Side-chain swaps in a minibinder against an OmpR/PhoB-type domain-containing protein

Target, an OmpR/PhoB-type domain-containing protein from Gammaproteobacteria: MGIVPLKPNTWSLDKALELFFADKFADGQLISHAWLEWALNLPKPKTAQEMVNCQFVILDRVEQFKEALLTKHQIYIVSVRGQGYRIVPPSDQAFIAVDNAMRGVRREFNKCQEVMKNTRFAELDTDQAKRHTDAQVKVSALTGMVGKAKREVFGLFKA

Starting minibinder, 87 residues: SRERLKNLILEFLEANGVDVEKAEKPVEEILSEMSDRVIDKMLDILERFKEEGLDLNIEELDELELDSEEEFVVMIIKGLIIIFKNN

A model of the two together, with the target as the first chain:
């Protein structure tokens, strides 16, 4: 027996948004997982197969809800520990956005450095080895520039 | 991409004792039905876990303090492990 897609229950993004504004959430407030379950009509699984399919549905509905809040209403919410989403006050929004972006950039540079570090250097001729080393130095310099830019932005948000 | 995410999911499944030859086509079919937003979110989270050195051992996952998005993704991986090991 293979994995069969769960036939999801119905929901309305517009209705979820209406419920959100009717409840008058404040900046910095937590939107609980229980509220999301109710407002987005999130499915509840009875089997392991349904559990997997339900989580995909949940991710999709929550992402749609997040996108609509941000692009249509200029409200940014982020996932937090404790099974919920926090409404980011506008004053914190740039800081959080930069922090998230720079963590992603750091991940990509780490992947790049790992690939270069694990090269079979004995198979490179002198010119190839020189170009490889030059590339490593340049990637290291770019990493430093990104770190400097991050510190400059974070400096804007210090007292 | 869907192909990059498929391979990453199979890596985590294999690390937990799943036969990837049996899992590859079902995983590919599941991902083909998902939106790009779900694919991108899962890829971001699982790549971060791999970078942090998490083997996604089912016992280690239970010890983590996860945010809501991470928990959804972990539940998907744990569910797939259970499904493919039982079948």
């Amino acid at each position: 027996m293979g994995i069969v897609p769960l036939k999801p229950n119905t929901w309305s993004l517009d209705k979820a948004l209406e419920l959100f504004f009717a409840d008058k959430f404040a900046d910095g407030q937590l939107i609980s997982h229980a509220w999301l379950e109710w407002a987005l009509n999130l499915p509840k699984p009875k089997t392991a197969q349904e559990m997997v399919n339900c989580q995909f549905v949940i991710l999709d509905r929550v992402e749609q809800f997040k996108e609509a809040l941000l692009t249509k209403h200029q409200i940014y919410i982020v996932s937090v520990r404790g099974q919920g989403y926090r409404i980011v006050p506008p004053s914190d929004q740039a800081f959080i956005a930069v922090d998230n972006a720079m963590r992603g950039v750091r991940r990509e540079f780490n992947k790049c450095q790992e690939v270069m570090k694990n090269t079979r250097f004995a198979e490179l001729d002198t010119d190839q080895a020189k170009r490889h080393t030059d590339a490593q130095v340049k990637v290291s310099a770019l990493t430093g520039m990104v770190g400097k830019a991050k510190r400059e932005v974070f400096g804007l948000f210090k007292a | 991409s869907r192909e990059r995410l498929k391979n990453l999911i199979l890596e985590f499944l294999e690390a937990n004792g799943v036969d990837v030859e049996k899992a590859e086509k079902p995983v590919e079919e599941i991902l083909s039905e998902m939106s790009d937003r779900v694919i991108d979110k899962m890829l971001d989270i699982l790549e971060r876990f791999k970078e942090e050195g998490l083997d996604l051992n089912i016992e280690e996952l239970d010890e983590l303090e996860l945010d809501s998005e991470e928990e959804f993704v972990v539940m998907i991986i744990k569910g797939l492990i259970i499904i493919f090991k039982n079948n």

The site on the target had a hydrophobic patch, formed by I3 and the helical residues V52, F56, I58 and L59, bordered by the charged D60, E63, K66 and E67. It also included a strand-and-loop segment from S79 to Y85 and a largely basic helical stretch from R103 to K111. All structures and outcomes here were computed, so each verdict on binding is a prediction, not a measurement. Every mutant was made from, and compared with, the best design so far, called the reference.

1. The swap E51→L replaced a glutamate in binder helix 3 that rested against target R107. It was predicted to be damaging, and the starting design remained the reference. The mutant could not be placed reliably, but a hydrophobic leucine may have been a poor neighbour for this charged stretch.

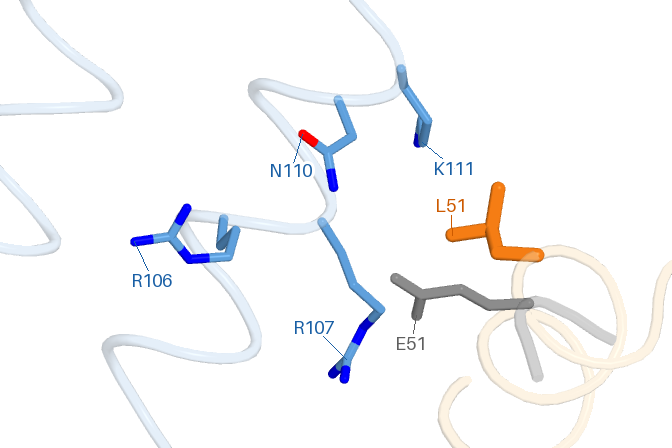
E51→L near target R106, R107, N110 and K111, with the old side chain gray, the new one orange and target residues blue. The close-ups each come from a single predicted structure, whose polar contacts are dashed; only those that persist from model to model count as bonds in the text.

2. In binder helix 4, S68→E changed a serine that touched target Y85 and made hydrogen bonds to target S79 and the backbone of G84. The prediction was that this would be severely damaging. No dependable pose emerged; a long, charged side chain probably could not fit where serine approached the target backbone.

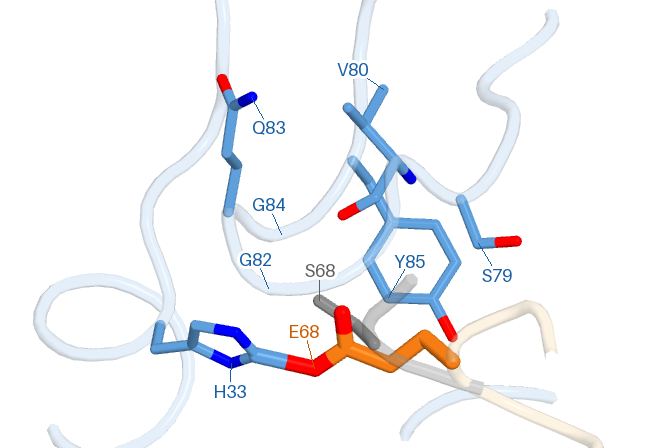
S68→E beside target S79, V80, G84 and Y85.

3. Further along helix 4, L80→H exchanged a leucine that lay against target V52. This swap was predicted to be highly damaging. The mutant's binding position was uncertain, but a polar ring would plausibly match valine less well than an aliphatic side chain did.

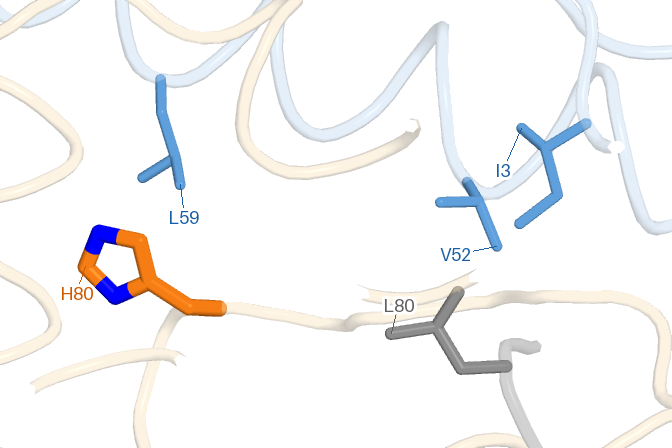
L80→H, laid onto the reference pose, with target I3, V52 and L59.

4. M42→W put tryptophan in helix 3, where methionine had contacted target F56. Modelling rated it strongly damaging and gave no trustworthy arrangement of the complex. The rigid indole may have been too large for a space that flexible methionine could adapt to.

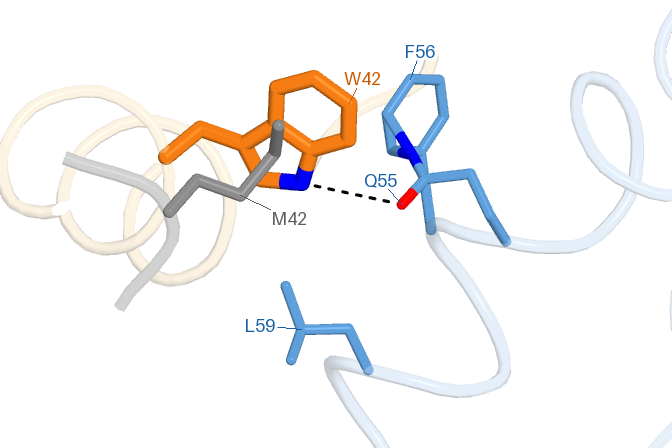
M42→W with target Q55, F56 and L59.

5. E51→S shortened the helix 3 glutamate lying against target R107. The swap was predicted to be tolerated, with no real gain, and was not kept. Serine still touched R107. Taken with the leucine mutant, this suggested that polarity mattered more here than negative charge.

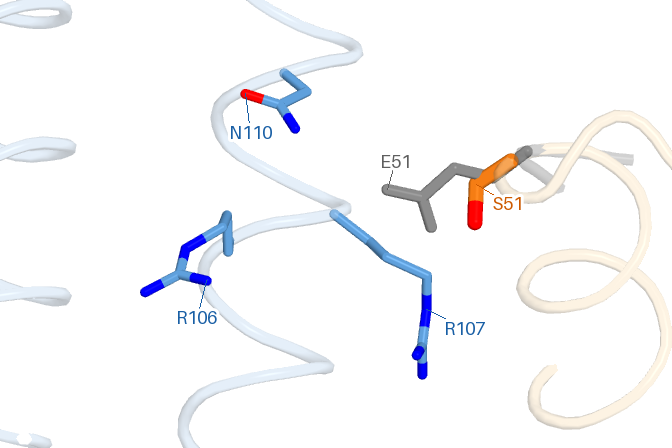
E51→S near target R106, R107 and N110.

6. E69→G removed a helix 4 side chain that formed a salt bridge with target K66, touched S79 and Y85, and sat near the like-charged E63. The residue also shared a backbone hydrogen bond with target S79. Glycine was predicted to be very damaging. With no reliable pose to inspect, lost side-chain contacts and a more flexible helix were both plausible causes.

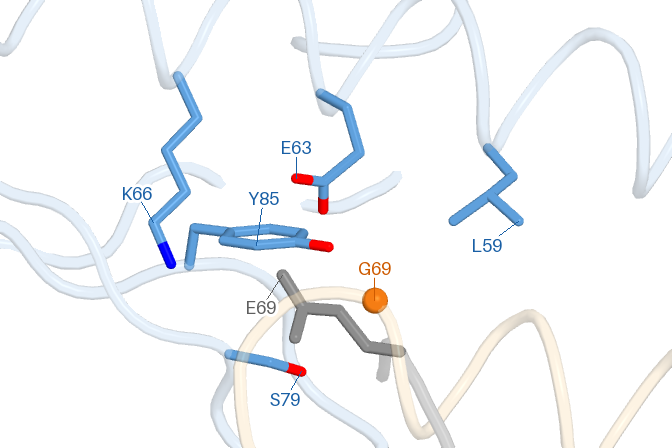
E69→G among target E63, K66, S79 and Y85.

7. In helix 2, I30→L altered the branching of a residue touching target I3 and F56. The computed effect was neutral, so the reference stood. Leucine kept both contacts, and binder I82 gained one with target A48. Either aliphatic shape apparently served this patch.

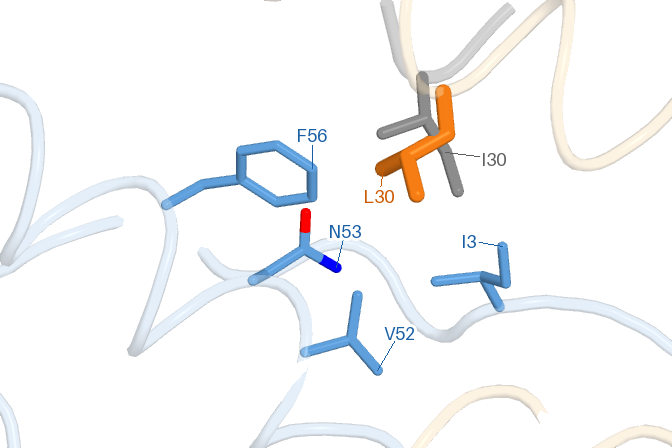
I30→L with target I3, V52, N53 and F56.

8. I30→Y placed an aromatic ring at the same position, where isoleucine met target I3 and F56. Tyrosine was predicted to be damaging. Its contacts could not be assigned with confidence, but its bulk or its hydroxyl may have suited the patch less well than isoleucine or leucine.

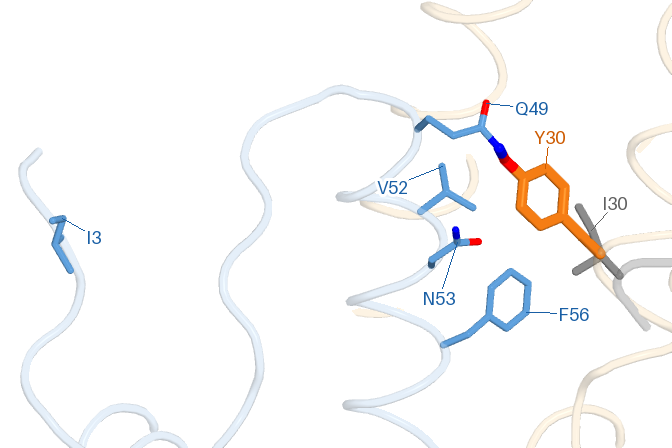
I30→Y with target I3, Q49, V52 and F56.

9. E69→N substituted a shorter, neutral amide for the glutamate that paired with target K66 and touched S79 and Y85. This came out as damaging in the prediction, and the pose was unresolved. Asparagine, like glycine, could not form a salt bridge, which pointed to a need for negative charge.

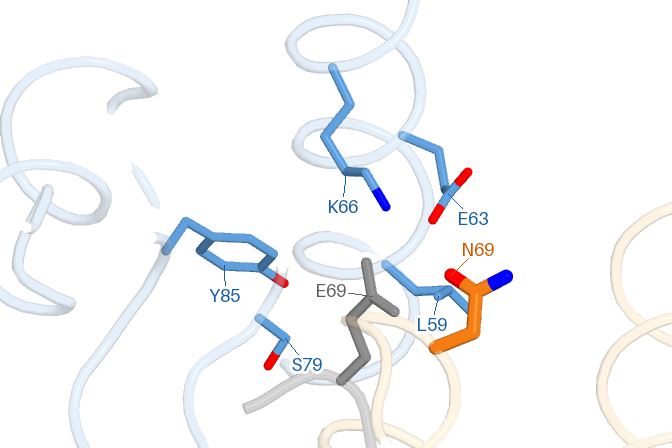
E69→N among target E63, K66, S79 and Y85.

10. E69→D shortened the same glutamate, the partner of target K66, S79 and Y85, while keeping its charge. The swap was predicted to be advantageous, and this mutant became the reference. Aspartate retained the earlier contacts, remained near target E63, and added a hydrogen bond to Y85. The shorter side chain probably positioned its carboxylate to serve both K66 and Y85.

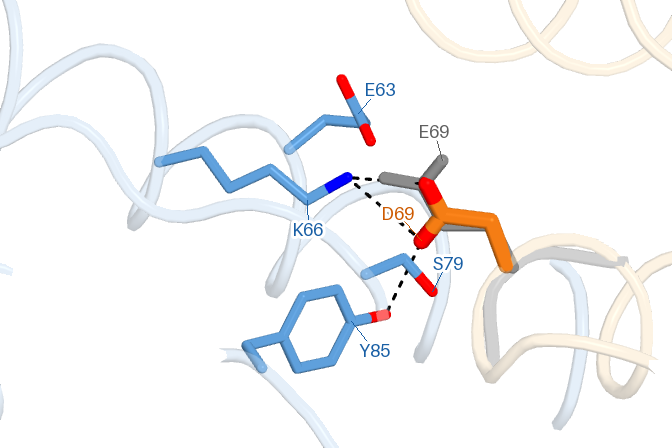
E69→D among target E63, K66, S79 and Y85.

11. With D69 in place, P26→I replaced a helix 2 proline that had no consistent contact with the target. Predicted to be tolerated, it left the reference unchanged. Isoleucine reached target M1, but contact with a possibly mobile chain end seemed to add little.

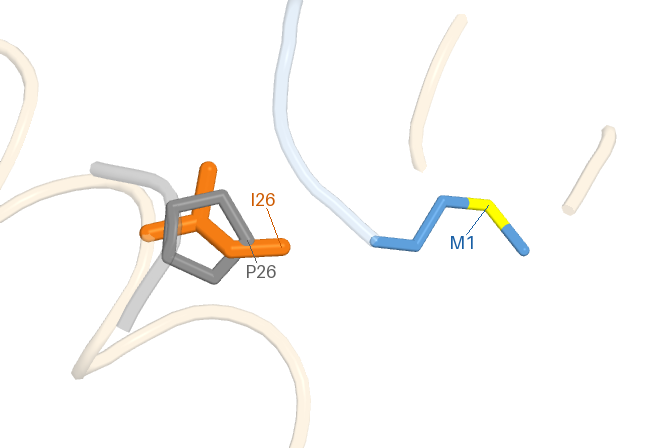
P26→I beside target M1.

12. S68→D introduced a short acid in helix 4. In the reference, the serine touched target H33, G84 and Y85, hydrogen-bonded to H33, and made backbone-mediated bonds with S79, V80 and G84. The modelled effect was severely damaging, and no credible pose was found. Since both acids fared badly, this snug polar site probably disfavored added charge, added bulk or both.

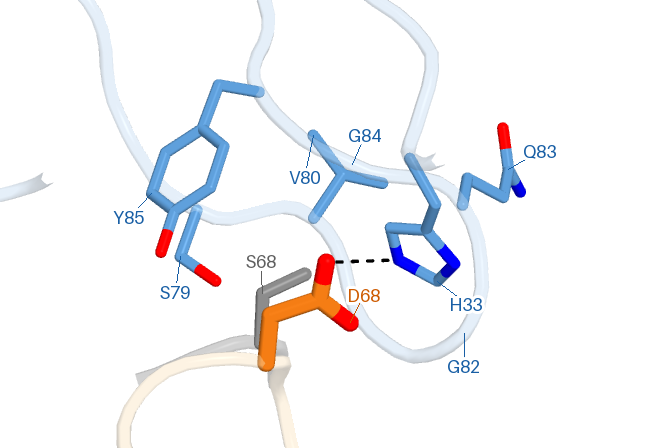
S68→D beside target H33, S79, V80, G84 and Y85.

13. F72→I exchanged a helix 4 ring, which contacted target H33, I58 and L59, for a smaller branched side chain. Isoleucine was predicted to be advantageous and joined D69 in the reference. It kept I58 and L59 and touched Q55 instead of H33, while binder K41 lost a salt bridge to target E63. A better fit against the target helix may have outweighed that loss.

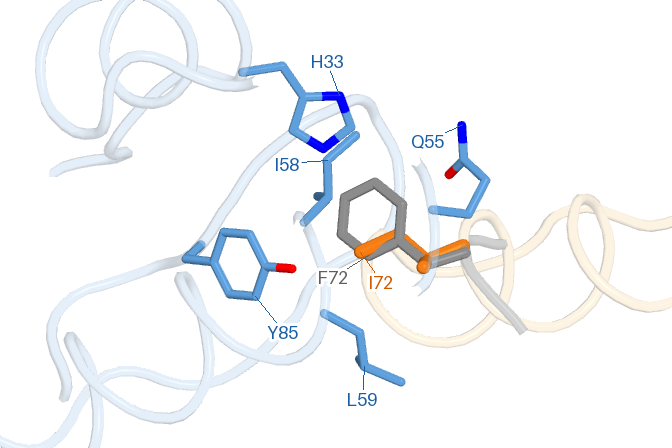
F72→I with target H33, Q55, I58 and L59.

14. I72→L moved the branch point of the new isoleucine, which lay against target Q55, I58 and L59. The change was predicted to be damaging, so I72 stayed. Leucine held I58 and L59 but missed Q55, and a salt bridge between binder R4 and target E108 also disappeared. Neither leucine nor phenylalanine reached Q55, suggesting that shape counted as well as hydrophobicity.

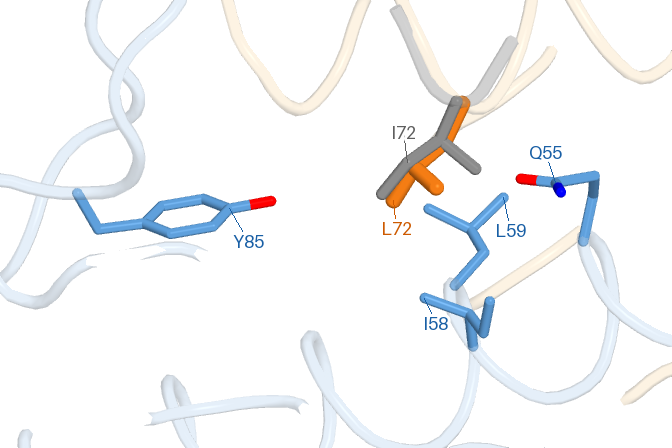
I72→L with target Q55, I58, L59 and Y85.

15. In helix 3, R48→D reversed the charge of an arginine that only grazed target R107. Modelling judged the swap advantageous, and it was carried forward with D69 and I72. Aspartate lay against target R103 and formed salt bridges with both R103 and R107, while binder E51 gained a hydrogen bond to target N110. The likely benefit was attraction in place of repulsion beside the target's arginines.

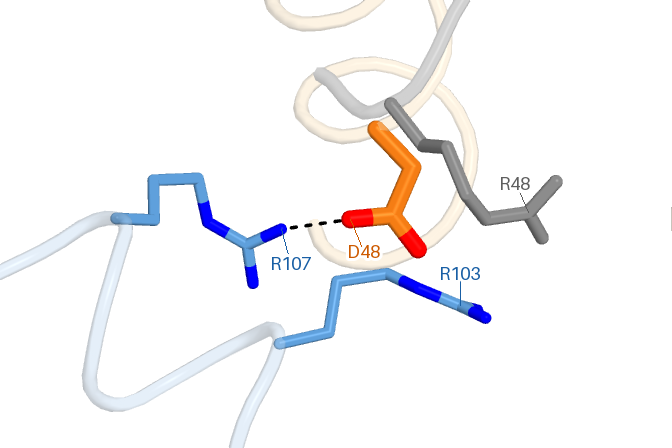
R48→D facing target R103 and R107.

16. V38→Y enlarged a helix 3 valine nestled against target F56, L59 and D60. It was predicted to be damaging and was dropped. Tyrosine kept L59 and D60 but lost F56. Elsewhere, salt bridges from binder E47 to target R107 and from binder D48 to target R103 vanished, although E47 also moved clear of the like-charged target E108. The large ring may have nudged helix 3 out of position.

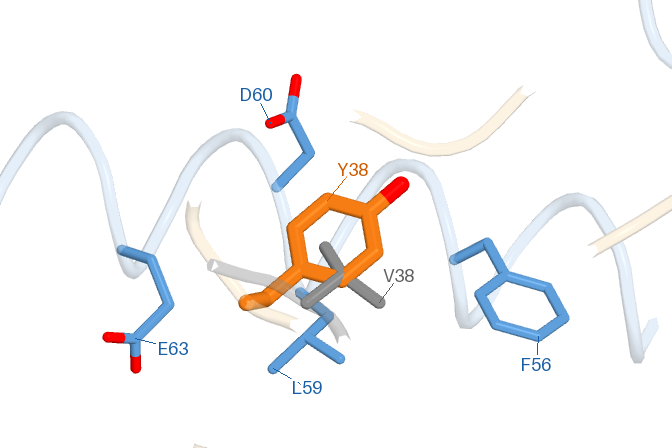
V38→Y with target F56, L59, D60 and E63.

17. E65→N neutralized a binder loop residue that shared a backbone hydrogen bond with target R81. This mutant was predicted to be tolerated but did not displace the reference. Asparagine touched R81 without the hydrogen bond, implying that neither that bond nor the charge was decisive.

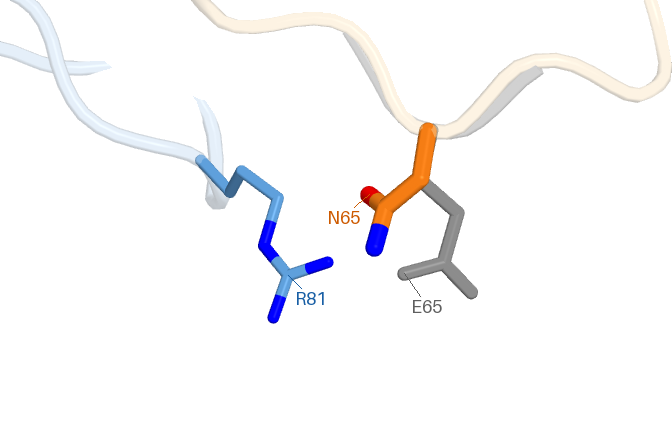
E65→N beside target R81.

18. In helix 1, R4→F replaced an arginine close to the like-charged target K111. Predicted binding was essentially unchanged, and the swap was not retained. Phenylalanine made no lasting contact with the target, so any relief from repulsion at this peripheral position was probably small.

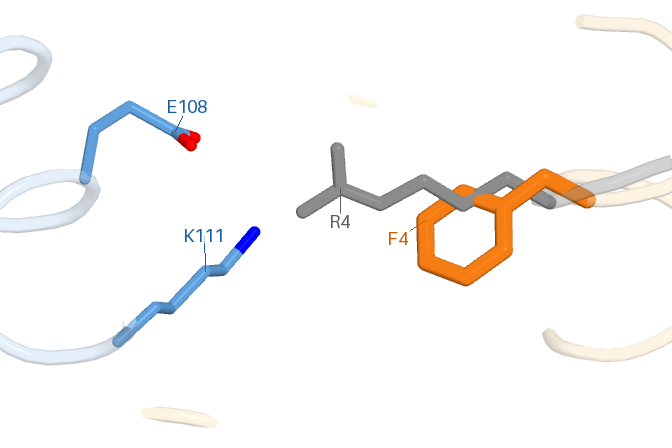
R4→F near target E108 and K111.

The best design overall was mutant 15, which combined R48→D, E69→D and F72→I and was predicted to bind far better than the start.

Its sequence: SRERLKNLILEFLEANGVDVEKAEKPVEEILSEMSDRVIDKMLDILEDFKEEGLDLNIEELDELELDSDEEIVVMIIKGLIIIFKNN

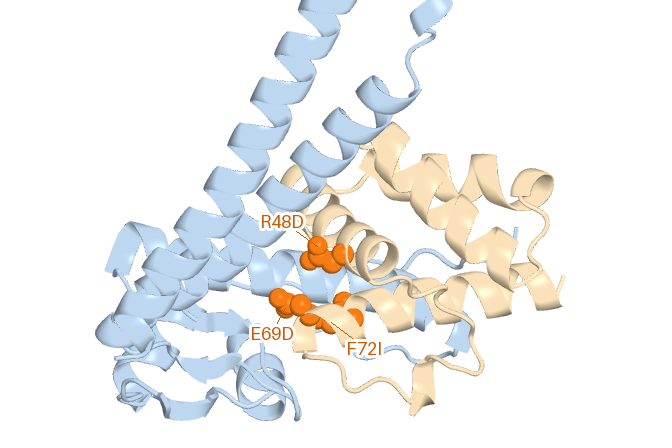
The whole final complex, with the target pale blue, the binder pale orange and the side chains changed by R48→D, E69→D and F72→I as orange spheres.

Against the target's hydrophobic patch, the predictions favored aliphatic or flexible nonpolar binder side chains: isoleucine or leucine at 30, valine at 38, methionine at 42, leucine at 80 and specifically isoleucine at 72. A ring fared worse at each of these positions. Beside the target's S79 to Y85 segment, they favored a small serine at 68, where both acids were strongly disfavored, and an acid at 69, preferably aspartate, to engage target K66 and Y85.

Facing the target's basic stretch, the predictions favored aspartate over arginine at binder position 48, alongside the salt bridges of the unvaried D44 and E47, and a polar residue over leucine at 51. Binder positions 4, 26 and 65 were indifferent to the swaps tried. The modelled changes to avoid were adding rings at the tested positions on the hydrophobic patch, placing an acid at 68 and removing the charge at 69.